# Designing a minibinder against a Burkholderia inclusion body protein

Target: MIPGDTGPLGRNDSRLFAGLSPGDQLRLRETALALRAEASVLFIRFALKDAGIVAPIEPEVRDAATPVPSDDDLLHPQCRPMPDHYWRSDVLAAGATTCTADFAVLDRDGAVSGYFRWETSIEIAGGGADS

Starting binder: SKYAEITITPDGFTVKIDGKEKSRHKLTPIPATEEMIDNLLDLFEEAVKDGDEDKVKAIASVLLDMLQ

Predicted starting complex, target first:
């Protein structure tokens, strides 16, 4: 067991998000495996303590043209549509909330290595009244 | 508008705003739960509709692990 790393003072720094304002976004990405060689992350569930500060987290898919070399086209790389998958939450108001994400980690063979929870405080600074 | 990009890896997570990494944190192990299964079934249906073979395989693997 590894004590100390996850104590009460080990919670996320809420100032991480202080630069965001209403109209901005959060984007949560499942790990794009670097070359998809070692492990992957699959988001399973999200929870928000207050969905009035940031919106419920929803999947979003964008088609993007990406230059992709291939063995058959080493001299002629081509742009191919590749889905850009992420989870989106819009910033709605100044205030504080907590976001929780549950996810699975899979190894390179696709077998489940474990289930984990990520939790962070999200604090959106008020900007209008004080400036 | 701008966005914060949150990336979760097996070793932890990072938050990037304007391309700058702000933080790295540890992850908490949890058991599988019924809520996770319910959400996975929804995600499976969507991955099938999208034709995302890699995601279909990943979700199927997770469902098999949870239900057995």

All structures here are predicted, and every outcome is computed from their interfaces rather than measured.

## Candidate 1

Q: The starting binder is the first reference. Its loop residue L27 contacts target F103, F116 and W118, while I30 touches target D102 and Y115 through R117. What follows from L to I at position 27 and I to N at position 30?

A: The candidate is predicted to bind far worse. I27 loses target W118, and N30 hydrogen-bonds to target D102 but stops packing against Y115. Reduced hydrophobic contact may be responsible.

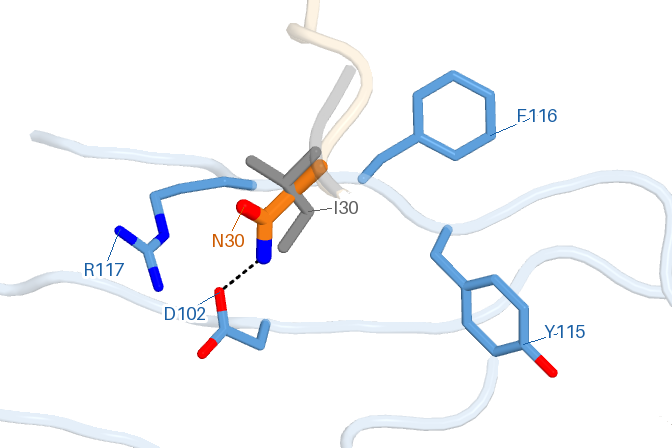
I to N at position 30 beside target D102, Y115, F116 and R117, with the old side chain gray, the new orange and target residues blue. Only one of the repeated predictions is pictured each time, with dashes for its possible hydrogen bonds; only those that persist from model to model count as bonds in the text.

## Candidate 2

Q: In the binder's loop, K26 has no steady partner and A32 touches target Y115. How do K to E at position 26 and A to G at position 32 fare?

A: They are predicted to be harmless. E26 also lacks a partner, and G32 only grazes target Y115, suggesting that alanine's methyl contributes little.

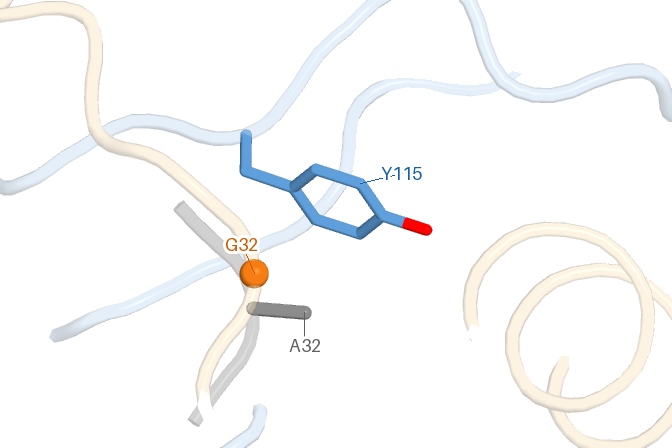
A to G at position 32, near target Y115.

## Candidate 3

Q: Binder M36, in the first helix, rests against target I44 and Y115. What happens with M to R at position 36 plus L to I at position 27, beside target F103, F116 and W118?

A: The predicted effect is strongly negative, and no reliable binding arrangement emerges. A charge may be unwelcome on methionine's hydrophobic patch, but I27 could also contribute.

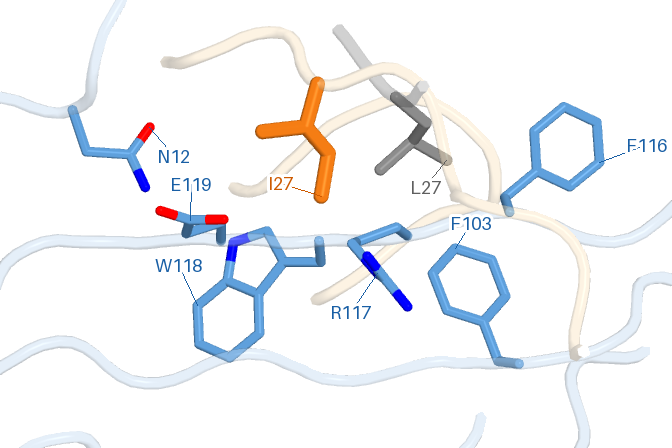
L to I at position 27, overlaid on the reference pose near target F103, F116 and W118.

## Candidate 4

Q: On the binder's helices, L40 touches target I44 and M66 touches target Y115. What about L to I at position 40 and M to T at position 66?

A: This candidate underperforms in silico. Both contacts survive, so they do not explain the decline. The new side chains branch near the backbone, which may suit helices less well.

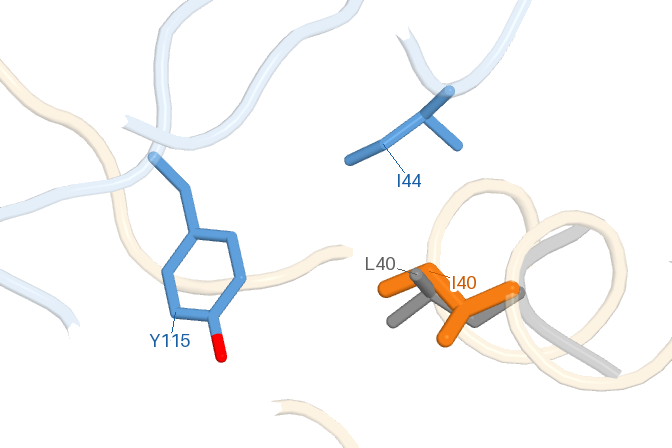
L to I at position 40 near target I44 and Y115, with the old binder overlaid on the new pose.

## Candidate 5

Q: Binder K26 has no lasting contact, and T28 makes a backbone hydrogen bond to target R117. How does this loop take K to P at position 26 and T to K at position 28?

A: The pair is predicted to be tolerated, with little change. P26 finds no partner, and K28 keeps the bond, which needs no particular side chain.

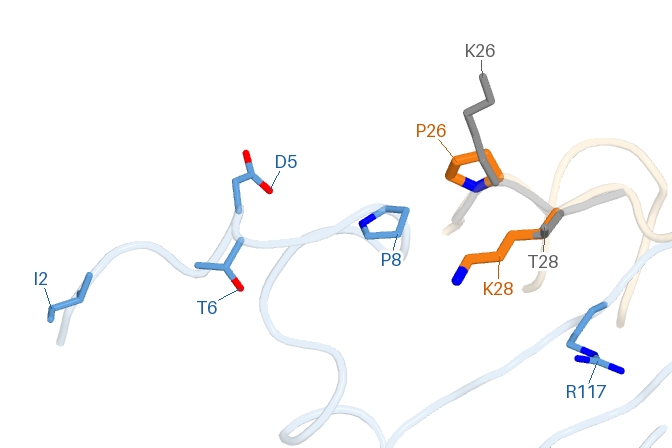
K to P at position 26 and T to K at position 28, with target I2, D5, T6, P8 and R117.

## Candidate 6

Q: Binder N39 contacts target I44 and R45, while A58, in the second helix, brushes target L42 and L106. What comes of N to L at position 39 and A to W at position 58?

A: The predicted effect is neutral. L39 keeps the same partners, and W58 reaches target S40 and L106. Contacts lost elsewhere may offset the added packing.

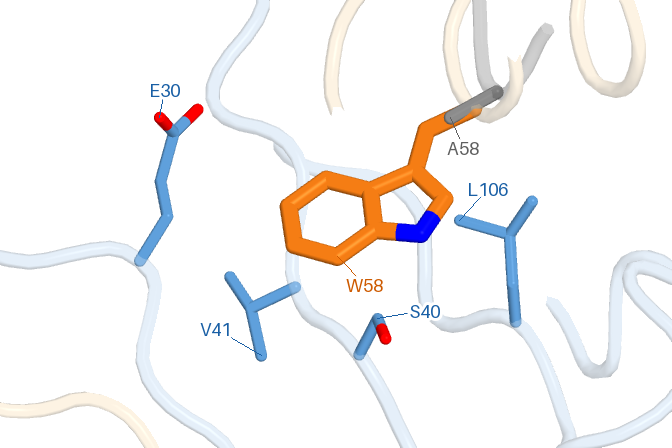
A to W at position 58, with target E30, S40, V41 and L106.

## Candidate 7

Q: Near the binder's N-terminus, K2 touches target L20, hydrogen-bonds to G19 and Q25, and forms a salt bridge with D24. M36 covers target I44 and Y115. Consider K to V at position 2 and M to K at position 36: what results?

A: They are predicted to be very damaging, leaving the binder's placement uncertain. Valine cannot form the salt bridge, and lysine brings charge to a hydrophobic site; either might matter.

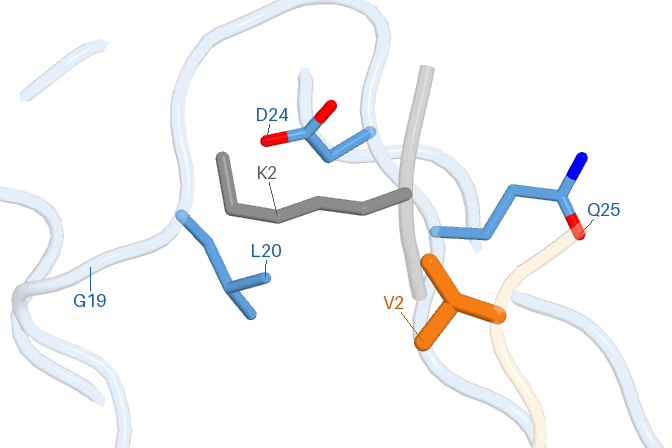
K to V at position 2, overlaid on the reference pose with target G19, L20, D24 and Q25.

## Candidate 8

Q: Binder K22, in the third strand, skims target L16. D65, in the second helix, touches target V112 and hydrogen-bonds to Y115. How do K to Q at position 22 and D to S at position 65 compare?

A: The candidate outperforms in silico and becomes the reference, carrying both substitutions forward. Q22 packs against target L16, and S65 retains both interactions. Neutral side chains may sit more comfortably beside these hydrophobic residues.

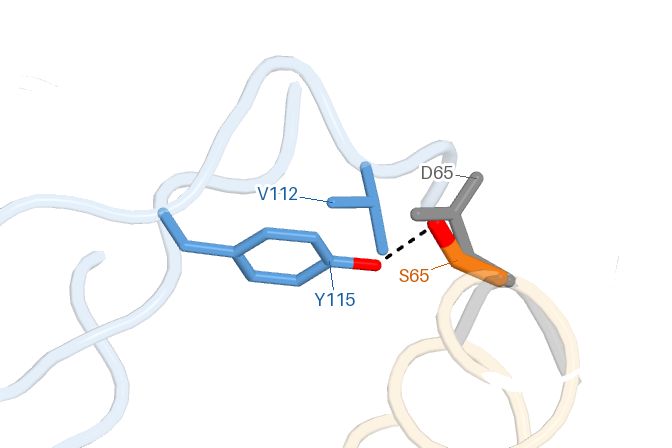
D to S at position 65, beside target V112 and Y115.

## Candidate 9

Q: Binder A4, in the first strand, contacts target F17 and L20 and pairs with the backbone of Q25 and R27. S65 meets target V112 and Y115. What do A to L at position 4 and S to D at position 65 do?

A: Predicted binding is much worse. L4 adds target L26 and D65 keeps serine's partners, but binder I8 and I17 lose packing. Crowding by leucine or the restored charge could be responsible.

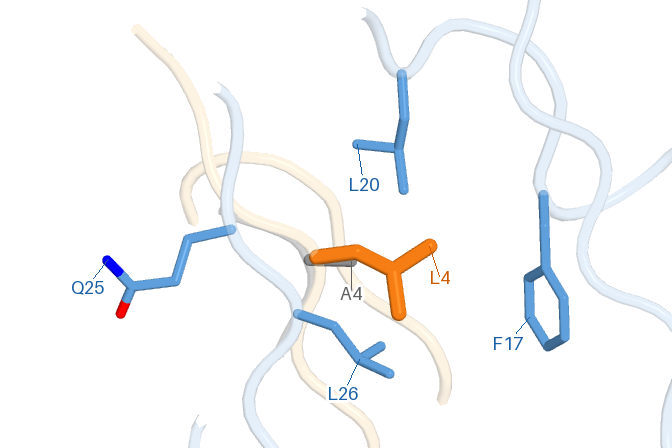
A to L at position 4, among target F17, L20, Q25 and L26.

## Candidate 10

Q: Binder T28 bonds to the backbone of target R117, and S61, in the second helix, lightly touches target L106, G110 and V112. What is the effect of T to Q at position 28 and S to R at position 61?

A: The pair is predicted to be advantageous and enters the reference. Q28 lacks the backbone bond in this model, while R61 packs against target L106 and G110. Arginine's reach may help, though neither substitution is tested alone.

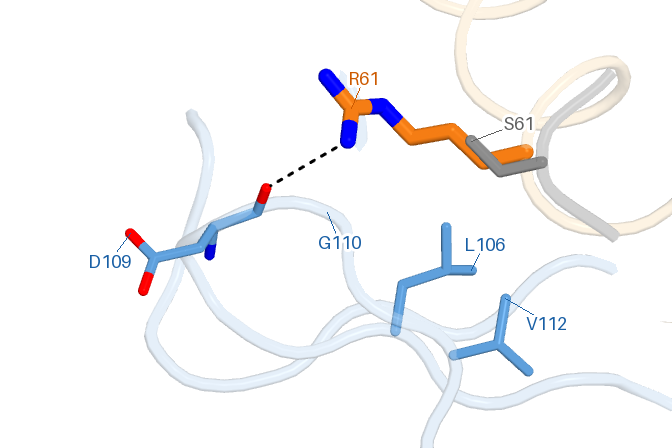
S to R at position 61, with target L106, D109, G110 and V112.

## Candidate 11

Q: Binder F13, in the second strand, contacts target W118. Q22 now touches target L16 and hydrogen-bonds to target D13. What follows from F to I at position 13 and Q to I at position 22?

A: They are predicted to be helpful, and both join the reference. I13 keeps target W118, I22 keeps only L16, and binder I8 gains backbone bonds to target R29 and T31. The smaller residue at 13 may let the neighboring strand settle closer.

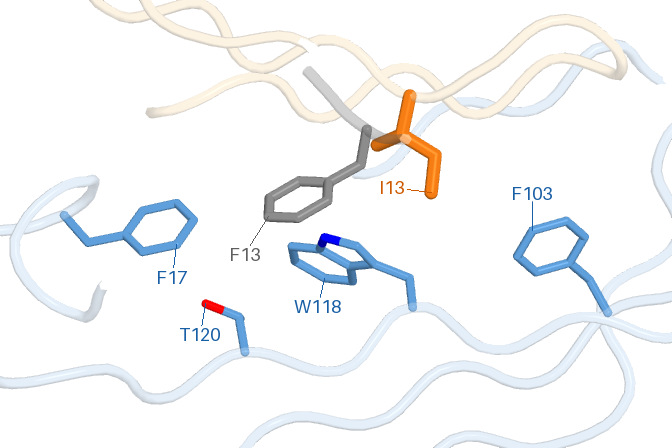
F to I at position 13, with target F17, F103, W118 and T120.

## Candidate 12

Q: Binder M36 lies against target I44 and Y115, and A58 now touches target L33. How do M to W at position 36 and A to D at position 58 perform?

A: The candidate underperforms badly in silico, although W36 keeps both partners and adds a hydrogen bond to target D102. D58 contacts target L106. Tryptophan's bulk or aspartate's charge beside leucine may outweigh the new bond.

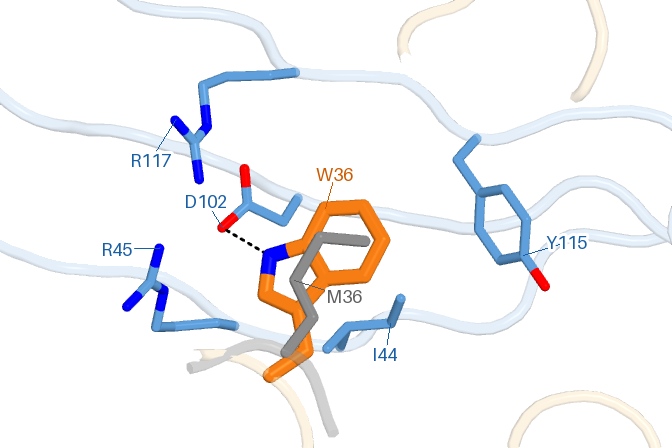
M to W at position 36, with target I44, R45, D102, Y115 and R117.

## Candidate 13

Q: Binder M36 contacts target I44 and Y115, and R61 contacts target G110. What about M to I at position 36 and R to K at position 61?

A: They are predicted to be very harmful. Both keep their partners, and K61 adds a hydrogen bond to target D109's backbone. However, binder E35 approaches the like-charged target D102 and the first strand loses contacts, perhaps reflecting a shifted fit.

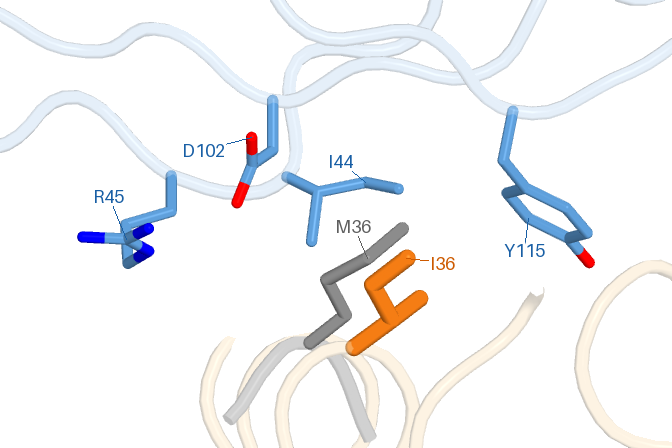
M to I at position 36, with target I44, R45, D102 and Y115.

## Candidate 14

Q: Binder L27 now touches target F103 and F116, and E35, in the first helix, forms a salt bridge with target R45. What results from L to K at position 27 and E to Y at position 35?

A: The predicted effect is sharply negative. K27 stays against both rings, while Y35 trades the salt bridge for hydrogen bonds to target D102 and R117. Charge beside the phenylalanines or the missing bridge may be costly.

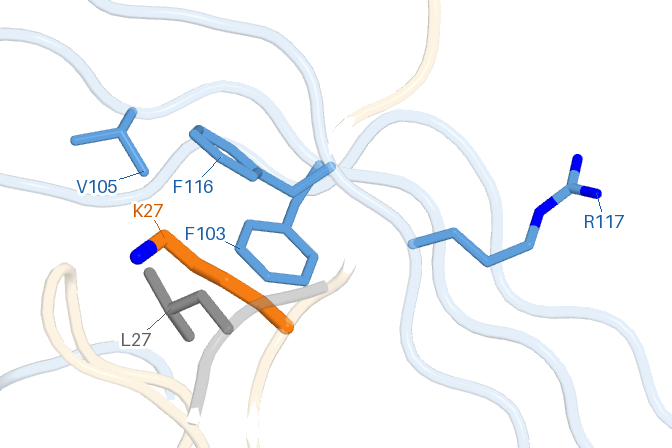
L to K at position 27, with target F103, V105, F116 and R117.

## Candidate 15

Q: On the binder's strands, Y3 contacts target Q25 and R27, and I17 grazes target L16. How do Y to Q at position 3 and I to L at position 17 fare?

A: They are predicted to be harmless. Q3 keeps both partners and hydrogen-bonds to target R27, while L17 only brushes target L20. These polar neighbors apparently need no aromatic ring.

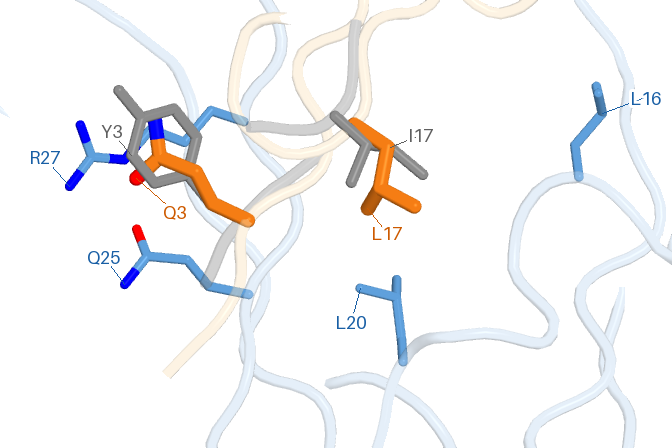
Y to Q at position 3 and I to L at position 17, with target L16, L20, Q25 and R27.

## Candidate 16

Q: Binder L27 meets target F103 and F116, and R61 meets target G110. What happens with L to F at position 27 and R to S at position 61?

A: The candidate is predicted to bind far worse. F27 keeps both partners, but S61 makes only glancing contact. A poorly fitting ring or the loss of arginine's reach could explain it.

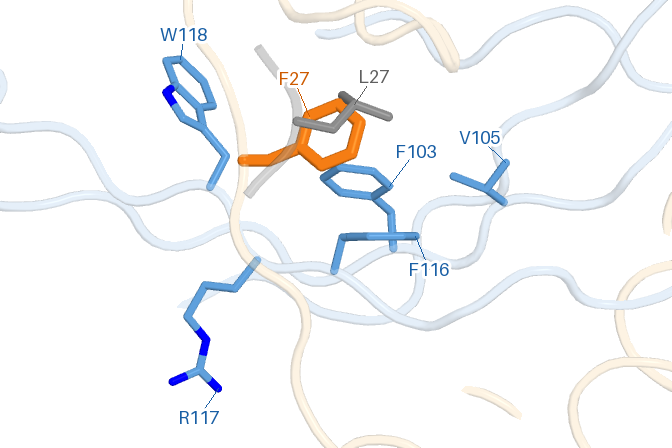
L to F at position 27, with target F103, V105, F116, R117 and W118.

## What the target favors

Candidate 11 is the best overall and is predicted to bind far better than the start. It carries I13, I22, Q28, R61 and S65.

Final binder: SKYAEITITPDGITVKIDGKEISRHKLQPIPATEEMIDNLLDLFEEAVKDGDEDKVKAIARVLLSMLQ

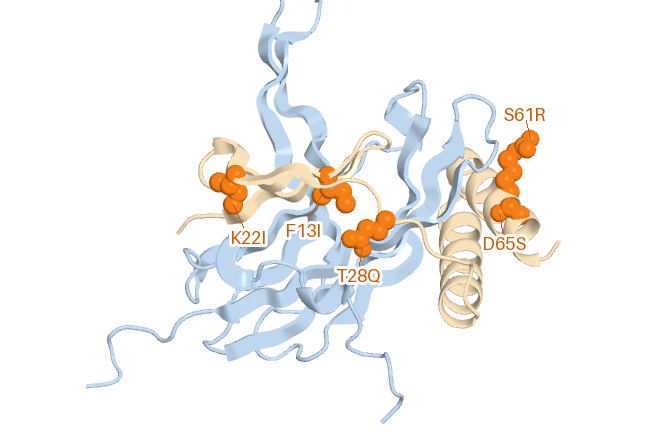
The final complex, with the target pale blue, the binder pale orange and the substituted side chains as orange spheres.

The predictions favor backbone pairing of the binder's first strand with target Q25 through T31, and of its loop with target Y115 and R117. Binder I6, I8, I13 and I30 supply hydrophobic packing around target F17, F103, F116 and W118. Binder E35 pairs with target R45, while isoleucine at 22, arginine at 61 and serine at 65 appear to suit target L16, G110 and Y115, respectively.

The predictions also favor keeping binder L27 against the target's phenylalanines and M36 against target I44 and Y115. Every candidate replacing either fares far worse in silico, though always with a second substitution. Binder positions 3, 26, 32 and 39 look more forgiving. Avoid charge on the hydrophobic patches and extra bulk at binder position 4, and do not assume that an added hydrogen bond improves predicted binding.